# Mutating a minibinder against a JmjC domain-containing protein

The target was a metazoan JmjC domain-containing protein.

Target sequence: MSVKGCYTDFHIDFGGTSVWYHVFKGQKVFWLVPPTPHNLALYEDWVLSGKQSDIFLGDRADGCQRVELKQGYTFFIPSGWIHAVYTPVDTLVFGGNILHSFNIPMQLTIYEIENRTKVGVWLFSLPSA

Starting binder sequence: GSPSFMLLFDEDDDYPQPFAFRDDPDLSDEEVLARLMAKLRVADRMLERLARENGGDREKTDIRFWAAFARYIASQ

Predicted starting complex, target first:
């Protein structure tokens, strides 16, 4: 159950996996950014900037589109797609990964981005013990 | 009515496109999930076939898989 008003900022699913979602009740709003080399470079710089809360990546990226996923719809997102998600009403969604990926180049690209951004973020944001 | 299939972005040869669909609205949640699981099994078979046809080229296979899967869903 996703609570009304919940917002998850732009991200790529961990490890560059492909995903599917199905909306049983409510709805989701997605902003989707294609995983072009330009957009992936913008994404990495945005993550590393430390200014994510001040900058809506969709305003900077090429080809960002807003999509409403209404009750009863199933949505497939291929590997590498950058997305942000807003929950305008209490929503019950089910989802999963498509684990048999043949897009190894994209997954490696995403893995490298995750390594670079995690190293930078971890060095400046280490949790207290 | 409302369309049961949406291709959300223009087709592109360089990367797969996201898409959405809606099954028969008269189905129960359990039946919708069962049909979704069956569609995912079809996706697995398509991916295996396309991998063989493309000589193991994983990038080409991924693009062709997503296009074929979207067309399969649209035809349902």

Nothing here was measured experimentally; the structures and the effects on binding are all computational predictions.

## 1. M37N

Predicted binding with M37N held at the level of the starting design, the initial baseline. Met37, in the binder's first helix, had rested against target Trp20, whereas the shorter, polar Asn made no consistent contact. Binder Leu36 and Leu40 also covered that tryptophan, which may explain why the methionine was dispensable. The change was not kept.

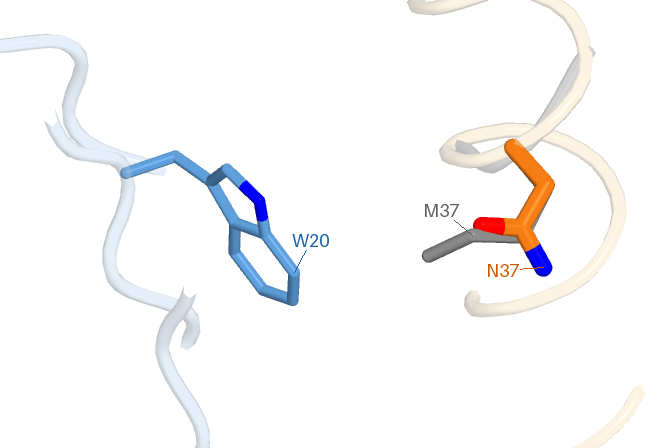
M37N beside target Trp20, with the old side chain in gray, the new one in orange and target residues in blue. Throughout, dashed lines are the polar contacts of just the one model drawn; the text counts only contacts that most of the models share.

## 2. L36A

The L36A variant was predicted to bind the target far worse. Leu36, on the same helix, had lain against target Trp20 and Thr74, and Ala kept a steady hold on neither. More distant contacts went too: binder Met6 with target Tyr73, binder Arg58 with target Ile104, and binder Thr61 with target Phe102. The leucine's nonpolar bulk probably helped seat the whole binder, so the baseline retained it.

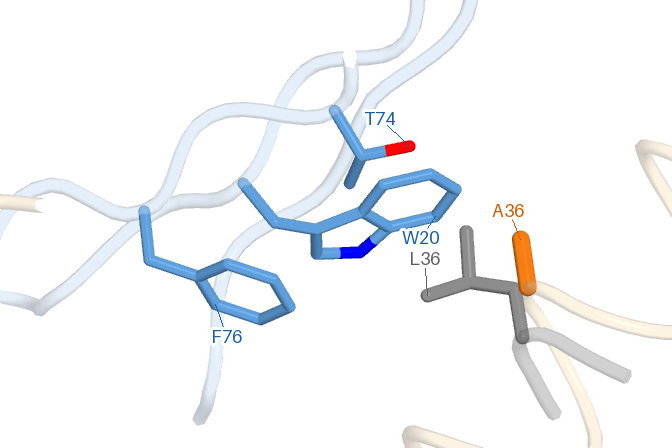
L36A with target Trp20, Thr74 and Phe76.

## 3. F9M

Computed binding strength for the F9M variant seemed level with the baseline. The ring of Phe9, in a binder loop, had touched target Leu32, Pro34, Gln65 and Trp81, while the flexible Met found no stable partner. Elsewhere, binder Leu47 traded target His100 for Leu99, and binder Met6 and Leu33 lost target Tyr73 and Phe94, respectively. The contacts do not explain why this cost so little. Phe9 stayed.

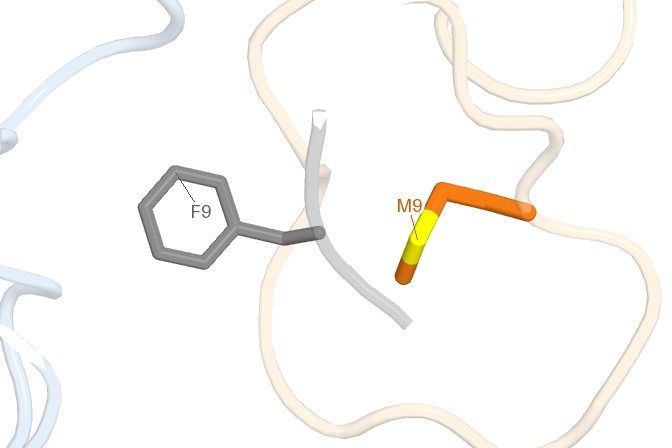
F9M, with the old binder laid onto the new pose and no target residue near enough to be drawn.

## 4. Q17E+A20N

Q17E+A20N came out far weaker than the baseline in the prediction. Binder Gln17, in a loop, had only grazed target Pro78 and Trp81, while Ala20, in the binder's second strand, had sat against target Phe75. The mutant could not be placed on the target with confidence, so its contacts are unknown. A larger, polar Asn may have fitted poorly against the phenylalanine, but the new charge at position 17 could also have been responsible. Both changes were dropped.

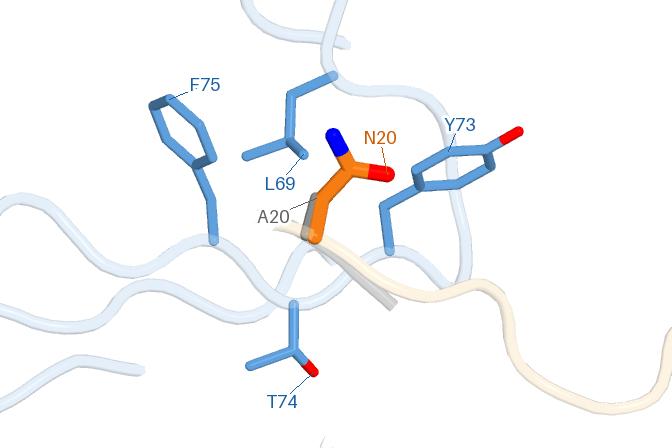
A20N with target Leu69, Tyr73, Thr74 and Phe75.

## 5. Q17Y+F19L

Q17Y+F19L rendered the binder less potent at binding the target in the model. Tyr17 made fuller contact with target Trp81 than Gln had. Leu19, in the second strand, preserved both the backbone hydrogen bond and the side-chain contact that Phe19 had made with target Phe76.

The visible losses lay elsewhere. Binder Met6 left target Tyr73 and binder Leu8 left target Val67 and Phe75, although binder Glu59 gained target Pro105. Either change might have disturbed the binder's N-terminal segment, and neither was kept.

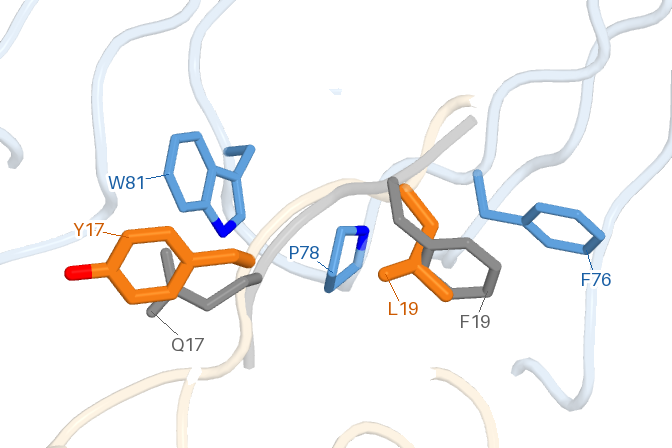
Q17Y+F19L with target Phe76, Pro78 and Trp81.

## 6. P18I

Binding with P18I was predicted to hold. Pro18, in the loop leading into the second strand, had nestled against target Phe75, Pro78 and Trp81. The branched Ile kept those partners and added target Leu32 and Ile77, as suits a nonpolar pocket.

In the binder's second helix, Arg58 shifted from target Ile104 to Pro105, and Asp62 gained target Phe102 but lost its hydrogen bond to target Asn103. The extra packing may have been offset by these shifts or by losing proline's rigidity. The baseline was unchanged.

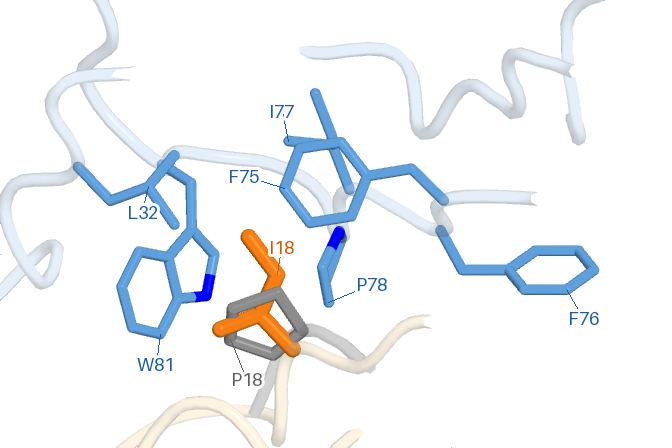
P18I with target Leu32, Phe75, Phe76, Ile77, Pro78 and Trp81.

## 7. P18Y

The P18Y variant bound the target about as well as the baseline in the prediction. Tyr kept the proline's contacts with target Phe75 and Trp81, gave up Pro78, and extended to Leu32, Val67 and Gln65, forming a hydrogen bond with the last.

Binder Leu8 meanwhile lost target Val67 and Phe75, suggesting that the ring took over surface the binder already covered. Binder Met6 also lost target Tyr73, while binder Arg58 and Asp62 picked up target Pro105 and Phe102, respectively. Pro18 remained.

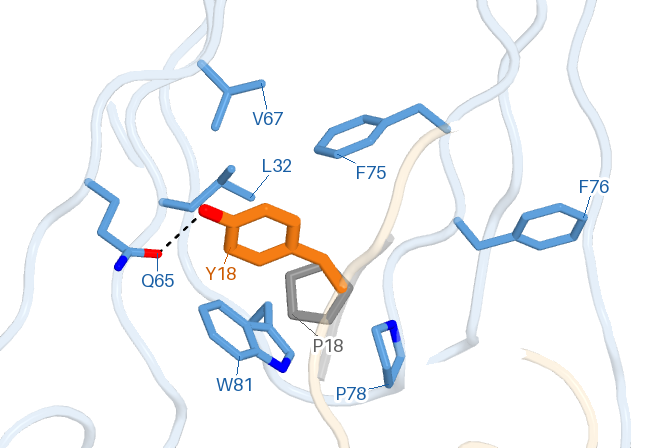
P18Y with target Leu32, Gln65, Val67, Phe75, Phe76, Pro78 and Trp81.

## 8. F21Y

Predicted binding strength for the F21Y variant was higher than for the baseline. Binder Phe21, in the second strand, had formed a backbone hydrogen bond with target Thr74 and laid its ring against Thr74 and Phe76. Tyr did exactly the same, so the contacts do not account for the gain. The hydroxyl may have suited a partly exposed ring edge, although it made no identified hydrogen bond to the target. F21Y became the new baseline.

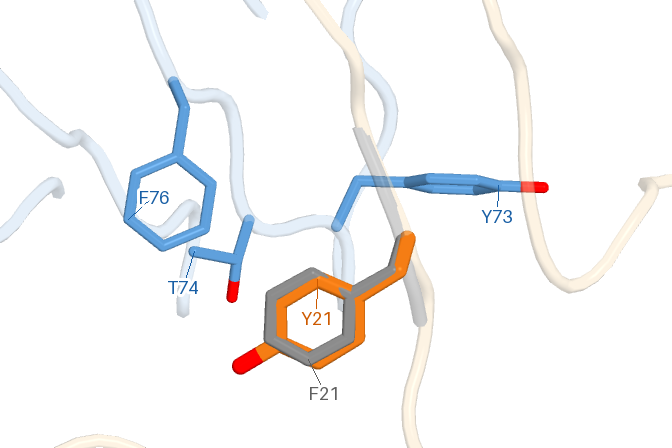
F21Y with target Tyr73, Thr74 and Phe76.

## 9. L8F+R22H

Against the baseline, now carrying Tyr21, L8F+R22H was equivalent in modelled binding. Phe8 kept this binder loop position on target Val67 and Phe75 and added a backbone hydrogen bond to target Gln65. Just past the second strand, Arg22 had touched target Gly72 and Tyr73, whereas His reached only Tyr73.

Binder Pro3 lost its backbone hydrogen bond to target Tyr73, and binder Asp62 gained target Phe102. The changes may each have been neutral or may have cancelled out. Neither was adopted.

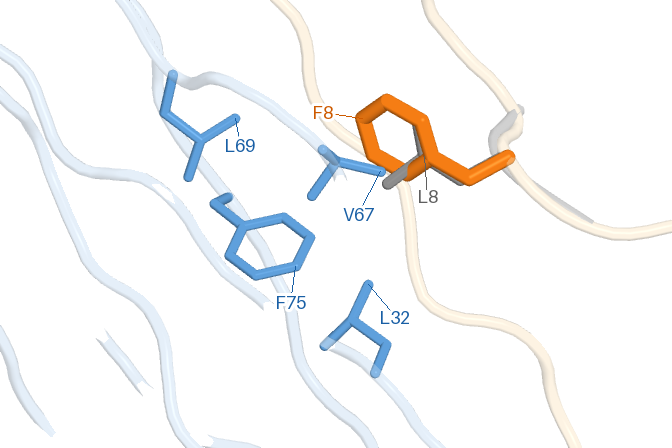
L8F with target Leu32, Val67, Leu69 and Phe75.

## 10. P16V+Y21K

P16V+Y21K made the binder a far less potent partner in the prediction. Binder Pro16 had rested on target Pro78 and made a backbone hydrogen bond to target Trp81, while Tyr21 had paired with target Thr74 and covered Phe76. No reliable bound arrangement emerged for the mutant. Val could have loosened the loop, and Lys put a charge where a ring had met a largely nonpolar surface. The two effects could not be separated, and the pair was discarded.

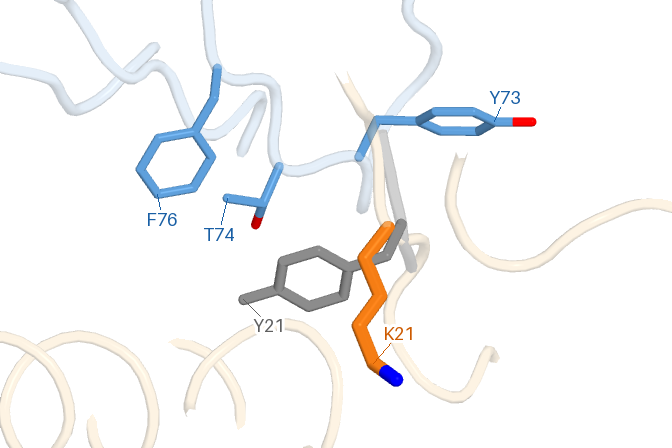
Y21K with target Tyr73, Thr74 and Phe76.

## 11. S2T

Computed binding with S2T stayed where it was. Ser2, at the binder's N-terminus, had touched target Tyr73 in this baseline, and Thr did likewise. An extra methyl group apparently mattered little at this peripheral position, and the baseline kept Ser.

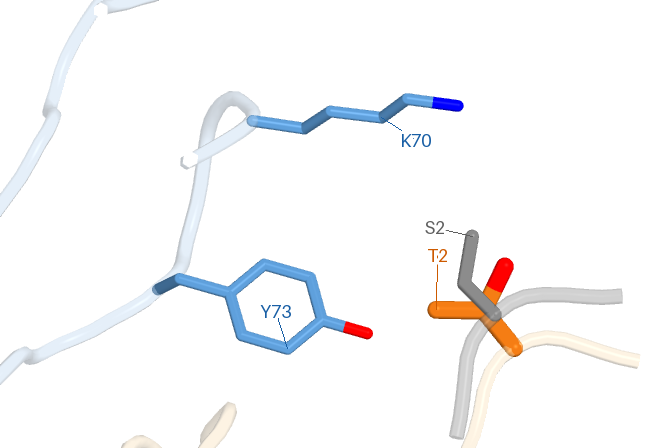
S2T with target Lys70 and Tyr73.

## 12. P18L+Y21F

The P18L+Y21F variant was expected to bind the target worse than the baseline. Like Ile earlier, Leu18 added target Leu32 and Ile77 to the proline's contacts, and binder Asp62 again lost its hydrogen bond to target Asn103. Phe21 kept the tyrosine's contacts with target Thr74 and Phe76.

Since Y21F undid the gain of mutant 8, the reversion is a plausible cause. Leu18 was never tested alone, however, and may have contributed. Neither change was carried forward.

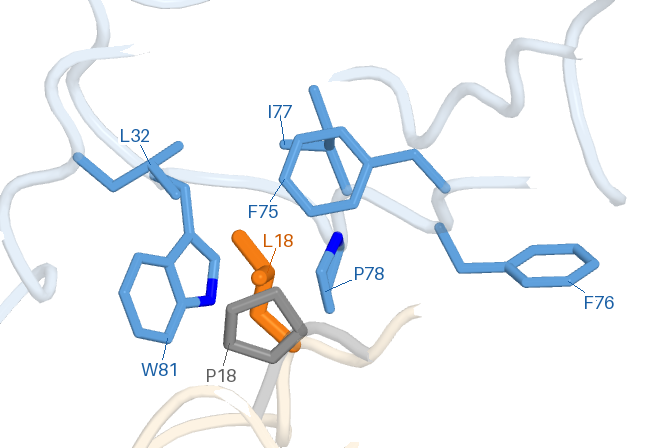
P18L with target Leu32, Phe75, Phe76, Ile77, Pro78 and Trp81.

## 13. Y15F+F19V

Modelled binding strength for the Y15F+F19V variant fell below the baseline. Tyr15, in a binder loop, had spanned target Pro34, Pro35, Thr36 and Trp81, and Phe kept all but Pro35. Val19 maintained the backbone hydrogen bond to target Phe76 but no longer packed against it.

Binder Leu8 gained a backbone hydrogen bond to target Gln65, and binder Arg22 gained one to the backbone of target Gln71. Against that, binder Pro3 lost its bond to target Tyr73, binder Leu36 left target Thr74, and binder Trp66 left target Ser18. Val may have been too short to fill the space around Phe76, though Y15F cannot be ruled out. The baseline stood.

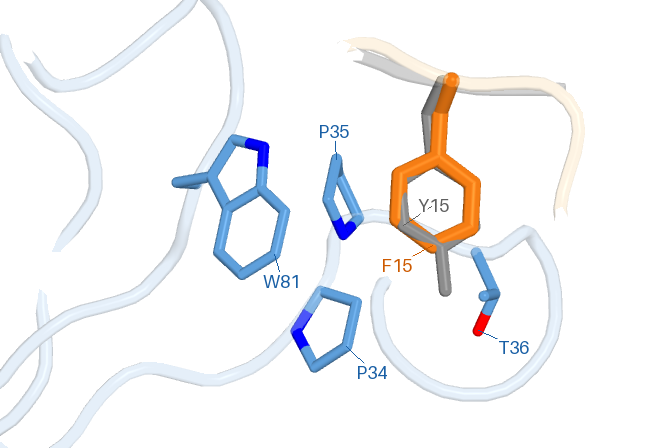
Y15F with target Pro34, Pro35, Thr36 and Trp81.

## 14. R22M

Set against the baseline, R22M was far weaker in predicted binding. Binder Arg22 had lain along target Gly72 and Tyr73, and with Met the prediction settled on no trustworthy complex. His had been tolerated here alongside L8F, so arginine itself did not seem essential. The end of the strand may need a polar side chain, which Arg and His provide and Met does not. Arg22 was retained.

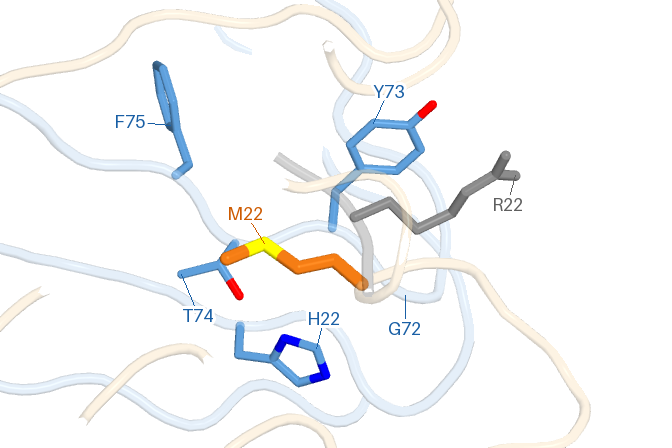
R22M, laid onto the earlier design's pose, with target His22, Gly72, Tyr73, Thr74 and Phe75.

## 15. Y21S

Y21S left the binder less potent at binding the target, according to the model. Ser preserved the backbone hydrogen bond to target Thr74 but lost the ring's packing against Thr74 and Phe76. Binder Asp23 gained a backbone bond to target Gly72, while binder Arg22 lost Gly72 and binder Pro3 lost its bond to target Tyr73. A hydroxyl and backbone pairing apparently could not replace the aromatic ring, so Tyr21 stayed.

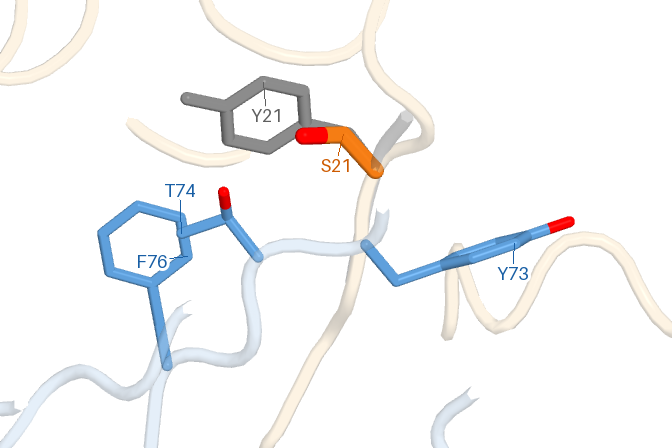
Y21S with target Tyr73, Thr74 and Phe76.

## 16. Y15L+L33M

Binding with Y15L+L33M improved in the prediction. Leu15 kept target Pro35 and Trp81 but gave up the tyrosine's contacts with Pro34 and Thr36. In the first helix, Leu33 had touched target Phe94 in this baseline, whereas Met lay against target Phe24. Binder Gln17 settled onto target Trp81, and binder Val32 lost target His22.

The smaller Leu may have let the loop fit more closely, or the flexible Met may have suited the aromatic surface better. Neither change was tested alone, and both entered the new baseline.

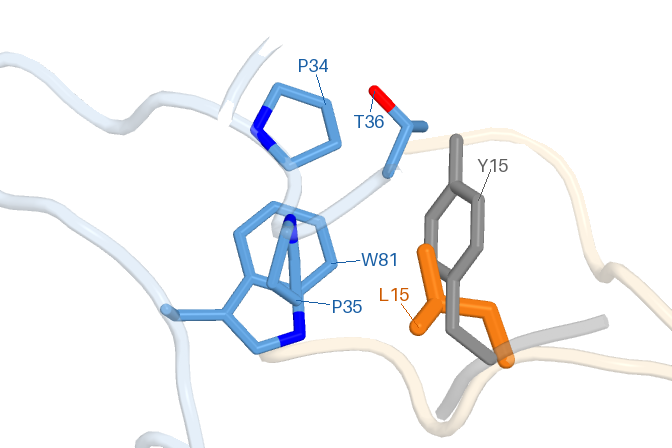
Y15L with target Pro34, Pro35, Thr36 and Trp81.

## The best design

Mutant 16, carrying Y15L+F21Y+L33M relative to the start, was the best overall. It was predicted to bind better than the starting design, with a confidently modelled interface.

Final binder sequence: GSPSFMLLFDEDDDLPQPFAYRDDPDLSDEEVMARLMAKLRVADRMLERLARENGGDREKTDIRFWAAFARYIASQ

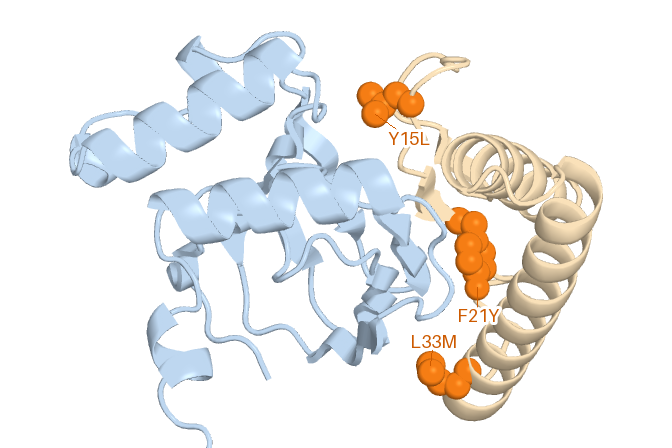
The whole final complex, with the target in pale blue, the binder in pale orange and the side chains that differ from the start as orange spheres.

## What this target wants from a binder

The predictions favored a binder strand paired through positions 19 and 21 with target Phe76 and Thr74, backed by large side chains. Tyr was the best residue tried at 21, and both mutants that replaced Phe19 fared worse, though each carried a second change. Binder Leu36 supplied important nonpolar bulk against target Trp20 and Thr74, and position 22 appeared to need a polar residue such as Arg or His beside target Tyr73. Binder Leu40, Trp66 and Phe69 also surrounded target Phe76 but were never varied.

Around target Trp81, the favored loop carried Leu15 and Pro16, with Leu15 supported only in combination with Met33 on target Phe24. Binder positions 2, 9, 18 and 37 tolerated the single changes tried, and extra contacts from position 18 brought no predicted gain.

The predictions argued against shrinking binder Leu36 or Tyr21 and against Met at 22. Glu17 with Asn20, and Val16 with Lys21, were also strongly disfavored, although only as pairs.